# A helical minibinder against a WXG100 family protein

The starting design was a 94-residue minibinder that laid its first two helices against a WXG100 family type VII secretion target from Intrasporangiaceae.

Target sequence: MLPTPEGGGGGDKKGMDPSKVQDVISRLGKAKADLQHAKQDADQAAHKLASAWHGPDSTRFQSQWKNDATHIDQTVLDVTEMHKRLQAELSEQRAASN

Starting binder sequence: LRRVRRMMRKLLRLLRRMVRRHVEYAEGGDPDIAKILFKIISKIAAAFLALFPILADLVAAVDDDDTTTTDDDDEEEELLEEIRRLMRKLKRLA

The predicted pose of the binder on its target:
Amino acid sequence: MLPTPEGGGGGDKKGMDPSKVQDVISRLGKAKADLQHAKQDADQAAHKLASAWHGPDSTRFQSQWKNDATHIDQTVLDVTEMHKRLQAELSEQRAASN
Amino acid sequence: LRRVRRMMRKLLRLLRRMVRRHVEYAEGGDPDIAKILFKIISKIAAAFLALFPILADLVAAVDDDDTTTTDDDDEEEELLEEIRRLMRKLKRLA
Repeated sequence: MLPTPEGGGGGDKKGMDPSKVQDVISRLGKAKADLQHAKQDADQAAHKLASAWHGPDSTRFQSQWKNDATHIDQTVLDVTEMHKRLQAELSEQRAASN
Repeated sequence: LRRVRRMMRKLLRLLRRMVRRHVEYAEGGDPDIAKILFKIISKIAAAFLALFPILADLVAAVDDDDTTTTDDDDEEEELLEEIRRLMRKLKRLA
């Protein structure tokens, strides 16, 4: 039924535990979605800030935020790629254990 | 996956830079603006800080403790402490 966890979840160093890898995959997918949602909310708030805050400091903030938002988007892409790689590696590991 | 640690540091540096900028603008400005600045960054910071331990667990699952992780771990801890301190400061200003 369940695997026997001799090491109590932290014993000897072996390959990846499939249950732990699956957990990381699930958590990573959710965290990626949360980051995308947070970025959308942040963009909306930054846009509204432009209506309430005027002057050269506001202009500079908006420019810097635009740049930072691009880097956040790139982070989401990098996490997406890693998420796909983990799924592929898990599949390969299970096939190799056949 | 050996590049995951580099990505972790890049994420923390990006977050620190963003939070530091928001604090700088909040210090110089109207409390109402500081409140909006906090709103912009707070969800982003929460998402990055939630993502970071997942990446750390992934690195631990690879089980390569023989790598040169000591110096990298120190930088990551310093970045995390600074981010938390800056977020507390920003919340205080808001």

Binder helix 1 followed the target from M82 back to W53, with binder R17 and R21 forming salt bridges to target D68. Helix 2 presented mostly hydrophobic side chains to the stretch from target L49 back to V24. All structures and changes in binding described here were computed, not measured. Mutations refer to the binder, and each variant was built on the current lead, the best design up to that point.

## The helix ends and connecting loop

V4T with G29K was computed to be favorable and became the current lead. T4 kept valine's contact with target M82, while K29 reached target W53 from a loop position that had made no lasting contact. Lysine's long aliphatic stem can lie against an indole ring, a plausible but unisolated source of the gain.

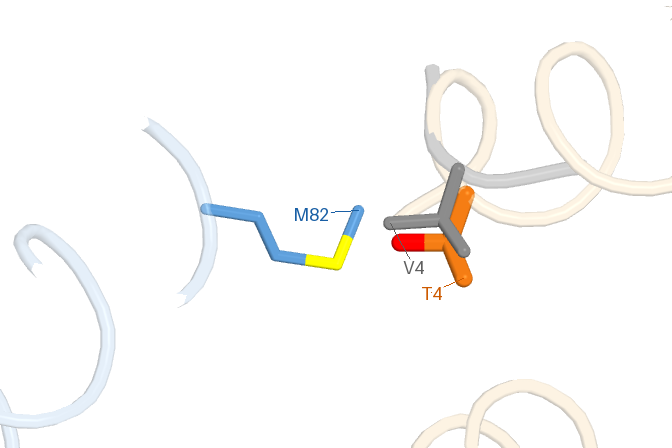
V4T beside target M82, with the old side chain gray, the new one orange and target residues blue. The close-ups each come from a single predicted structure, whose polar contacts are dashed; some don't hold up in repeat predictions, and the text doesn't count them.

K29Q, I54V and L58W together left the ranking about level and were not kept. Q29 still met target W53 and added a hydrogen bond, V54 retained target R27 and L28, and W58 added target M82 to leucine's partners V24 and L86. The extra contacts brought no net benefit.

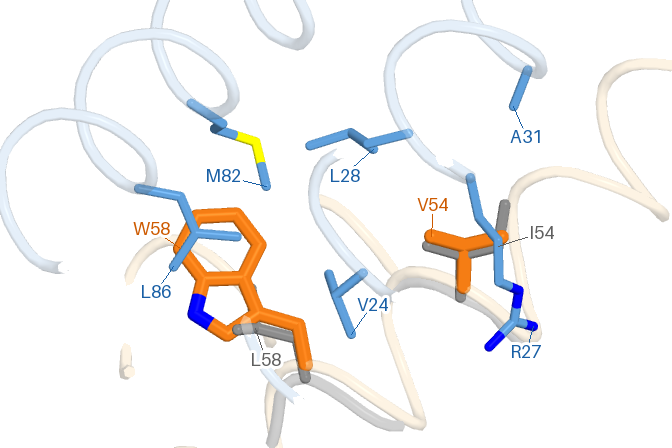
L58W and I54V with target V24, R27, L28, A31, M82 and L86.

## The central hydrophobic face

The variant carrying M7A, R21N, I40T and L55I was predicted to bind more weakly. A7 lost target D78 and M82, N21 lost the salt bridge to target D68, and T40 no longer reached target F61 or W65. I55 stayed on target M82. The shorter side chains probably left too much surface uncovered.

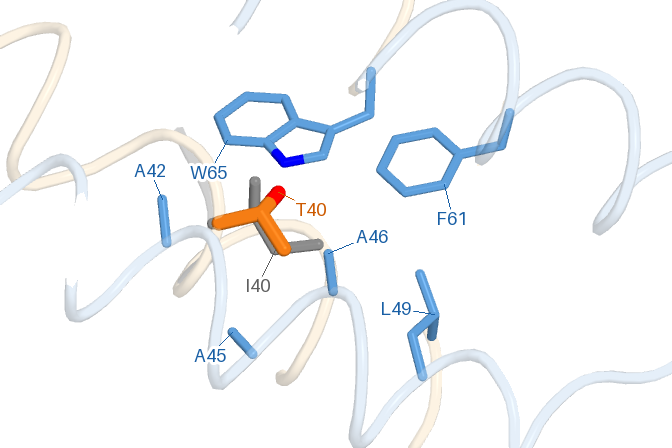
I40T among target A42, A45, A46, L49, F61 and W65.

Y25Q with I44K was predicted to destabilize the complex severely. Q25 preserved the hydrogen bond to target Q64 but gave up the ring's contacts with target W53 and F61. K44 left target A38, K39 and A42 for W65 and a salt bridge with D68. That bridge apparently could not repay the lost packing and the cost of putting a charge in a hydrophobic site.

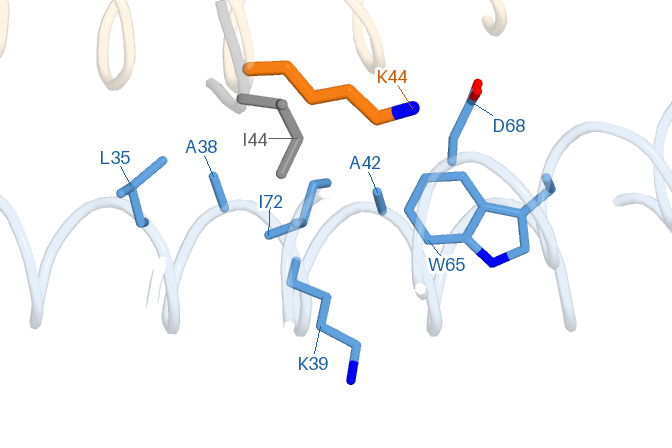
I44K with target L35, A38, K39, A42, W65, D68 and I72.

Combining K43R, I44M and L55Y ranked lower. R43 kept the salt bridge to target D41 but slipped off A38, M44 matched isoleucine's contacts, and Y55 remained against target M82. So little changed that the contacts offered no clear explanation.

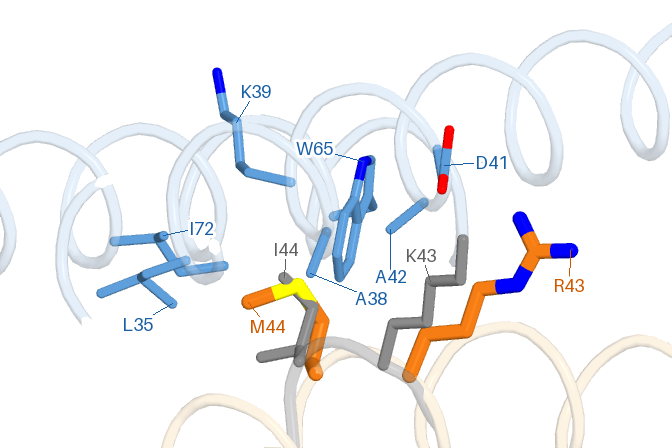
I44M and K43R near target L35, A38, K39, D41, A42, W65 and I72.

I40W with D63I was computed to be unfavorable. W40 retained target A45, A46, F61 and W65 and added A42. I63 traded a contact with target G11 for a backbone hydrogen bond to K14, which also paired with binder D65. These gains did not explain the decline, though tryptophan may have been too bulky for the site.

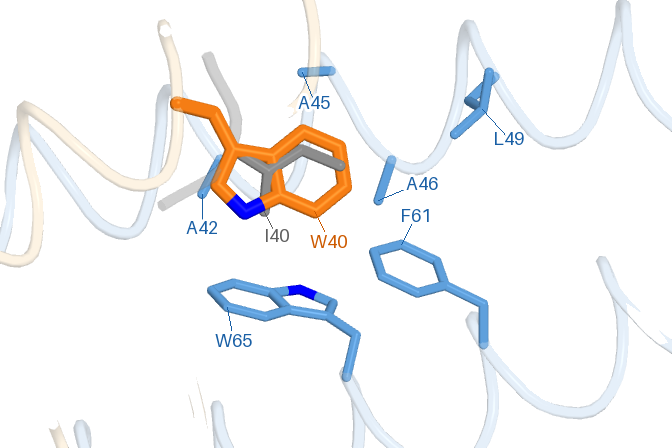
I40W among target A42, A45, A46, L49, F61 and W65.

## Along helix 2 and its flanks

I54V with V62L was predicted to be tolerated, without displacing the current lead. Valine again held target R27 and L28, suggesting that a smaller branched side chain sufficed. L62 reached target M16, whereas V62 had only grazed K14 and G15.

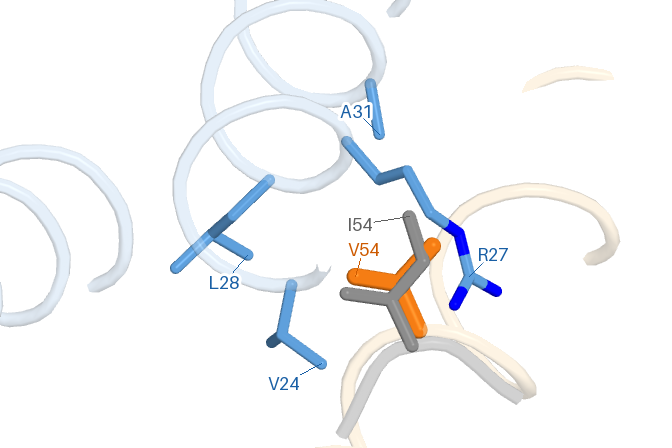
I54V with target V24, R27, L28 and A31.

The pair I44M and P53Q also ranked about level. M44 kept target A38, K39 and I72 while losing A42, and Q53, like proline, only brushed target R27. Methionine thus seemed acceptable at 44, which pointed to K43R or L55Y as the earlier liability.

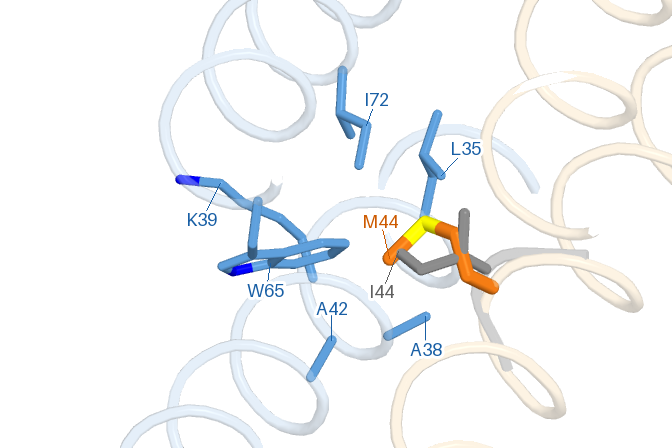
I44M with target L35, A38, K39, A42, W65 and I72.

V62R, D64E and D65A were together predicted to stabilize the complex, and all were carried forward. R62 lay against target M16 and formed a salt bridge with target E89, while positions 64 and 65 had no persistent contact before or after. Since leucine had reached M16 without benefit, the charge pair was the likeliest contributor.

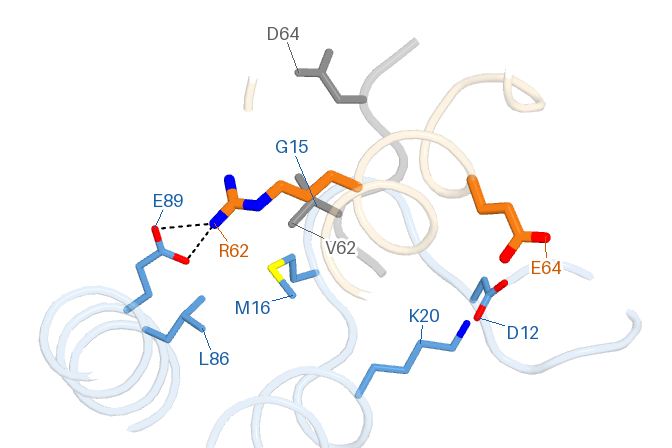
V62R and D64E with target D12, G15, M16, K20, L86 and E89.

R13K, I36E and K43I were computed to be neutral as a set and were not retained. Position 13 stayed clear of the target, and E36 still touched target L49. I43 replaced the salt bridge to target D41 with packing against A38, D41 and A42, so that bridge appeared replaceable.

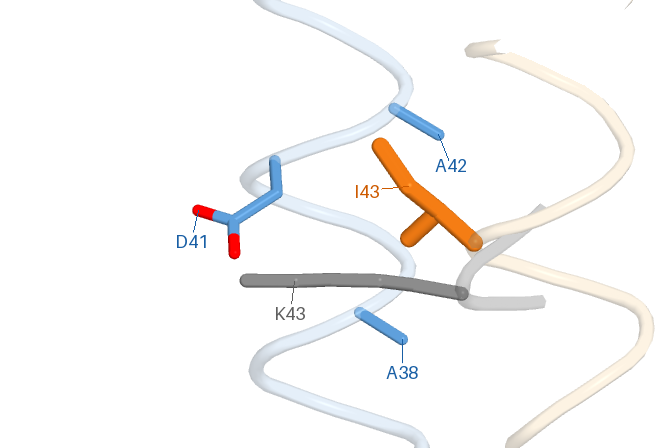
K43I beside target A38, D41 and A42.

The combination of K29F, I33L, L37Q and F48M was predicted to be damaging. F29 stayed on target W53, but L33 shifted from W53 to L49. Q37 nearly lost target L49 and F61, and M48 nearly lost target L35 and I72. Thinner hydrophobic packing was the probable cause.

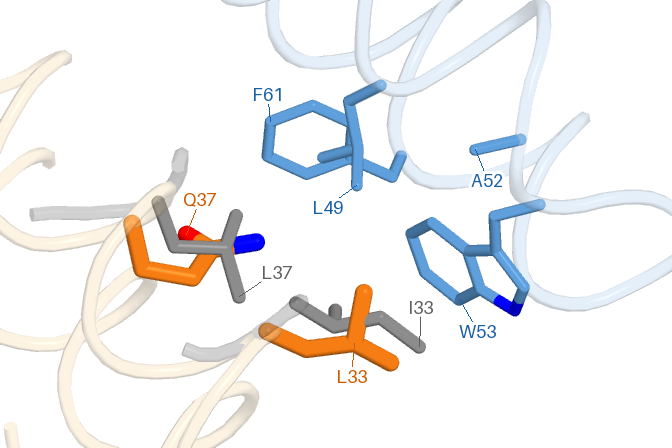
I33L and L37Q with target L49, A52, W53 and F61.

With A50K, L51I, A61L and D73L, the design was predicted to bind more tightly and became the current lead. K50 gained a salt bridge to target D34 where alanine had made no contact, and I51 moved from target V79 to A31 and L35. L61 covered target M16, K20 and V21, where alanine had only skimmed M16. Position 73 remained off the interface. Longer reach at 50 and 61 plausibly helped, though no mutation was tested alone.

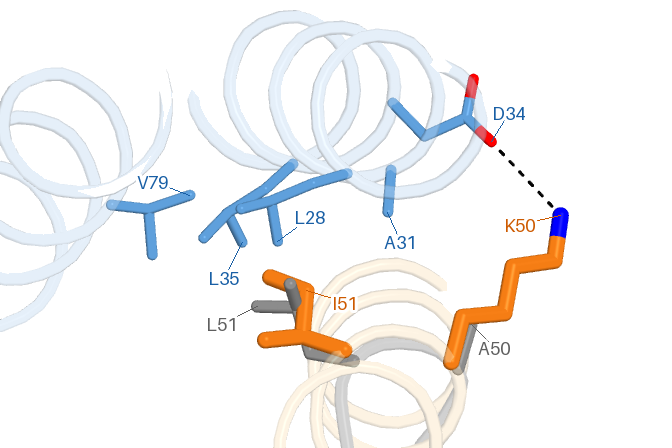
L51I and A50K with target L28, A31, D34, L35 and V79.

I36E, P53D and E76V together ranked lower. E36 kept target L49 but lost A45, D53 remained at the fringe of target R27, and position 76 made no contact either way. Binder L58 also lost target M82. Because I36E had been tolerated before, the other mutations were more suspect, although the contacts did not settle it.

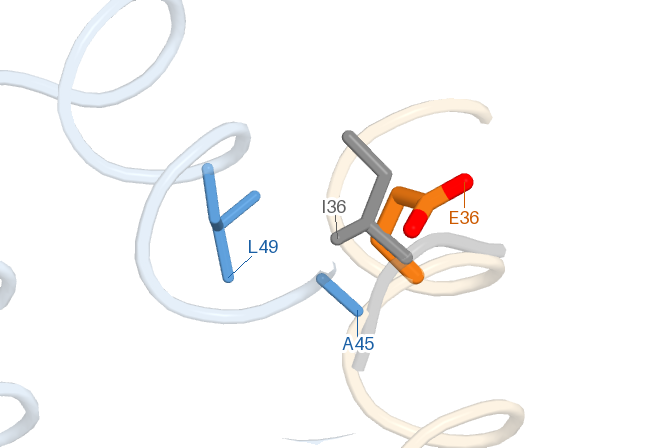
I36E beside target A45 and L49.

## Packing and charge across both helices

R17E, L37F and I54W were computed to be strongly unfavorable. E17 lost the salt bridge to target D68 and presumably repelled that acid. W54 kept target R27 but lost L28. F37 added target W53 to L49 and F61, while binder Y25 lost W53, suggesting that the larger ring crowded its neighbor.

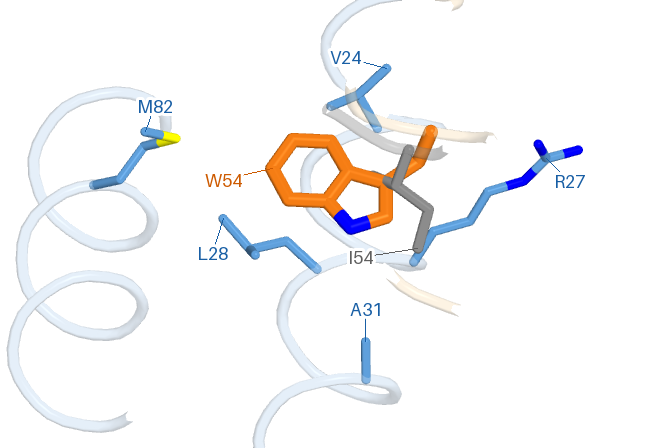
I54W with target V24, R27, L28, A31 and M82.

The set L37W, I44Y, K50R and I51W ranked far lower. No reliable bound arrangement was predicted, so new contacts could not be assigned. The original residues had engaged target L49, F61, I72, D34 and L35, among others, and several large rings at once may have overfilled this face.

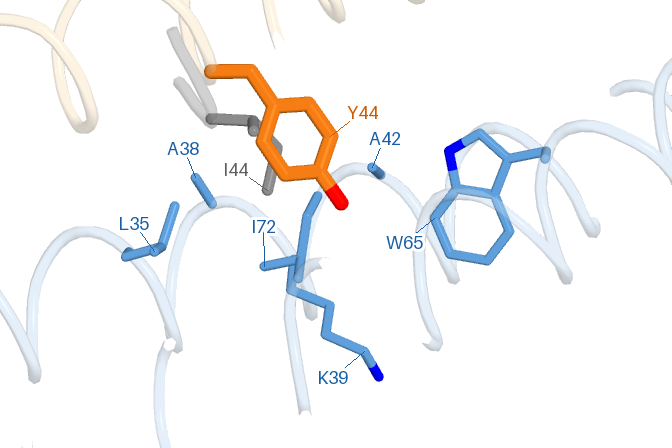
I44Y with target L35, A38, K39, A42, W65 and I72.

D32E with I36E was predicted to be tolerated, and the current lead stood. Neither acid at 32 engaged the target, and E36 again kept target L49 while losing A45. Position 36 therefore seemed not to require a hydrophobic residue.

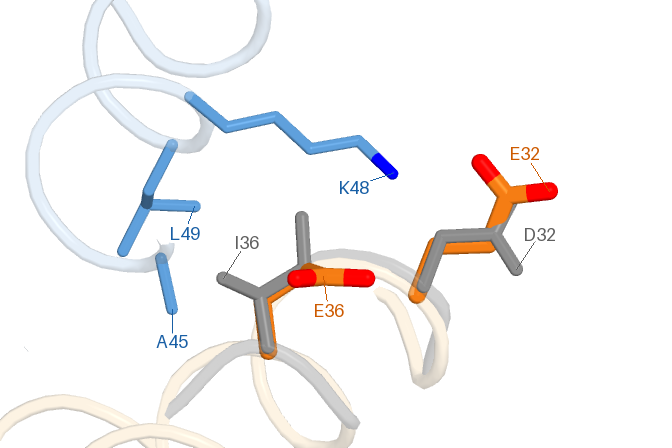
I36E and D32E near target A45, K48 and L49.

M7F, F48Y, K50W and D63R were jointly predicted to destabilize the complex. F7 matched methionine's contacts with target D78, V79 and M82, Y48 added a hydrogen bond to target T75, and position 63 stayed unengaged. W50, however, forfeited the salt bridge to target D34, and binder I51 lost target A31 and L35. Those losses offered the likeliest explanation.

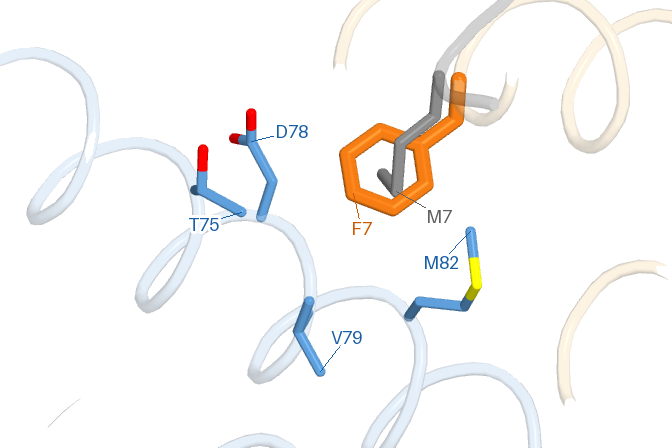
M7F with target T75, D78, V79 and M82.

## What the target favors

The best design carried V4T, G29K, A50K, L51I, A61L, V62R, D64E, D65A and D73L. It ranked far higher than the start, with a confidently predicted interface.

Final binder sequence: LRRTRRMMRKLLRLLRRMVRRHVEYAEGKDPDIAKILFKIISKIAAAFLKIFPILADLVALRDEADTTTTDDLDEEEELLEEIRRLMRKLKRLA

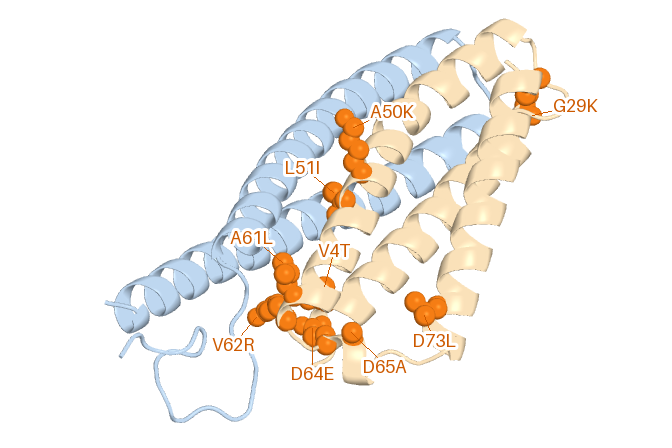
The final complex, with the target pale blue, the binder pale orange and side chains that differ from the start as orange spheres.

Although mutations were always tested in groups, the predictions favored a continuous hydrophobic face. Binder Y25 supplied a ring for target W53 and F61, and F48 one for target L35 and I72. Medium aliphatic side chains suited binder positions 37, 40, 44, 51 and 54, while M7 covered target M82 and L61 extended the face to target M16 and V21.

Around that core, the predictions favored long, basic side chains: binder R17 and R21 for target D68, K50 for target D34 and R62 for target E89, with K29 against target W53. Binder positions 36 and 43 were more permissive. They argued against shortening core side chains or making them polar, placing a charge at binder 44 or an acid at 17, and putting large rings at 37, 40, 44, 50, 51 or 54.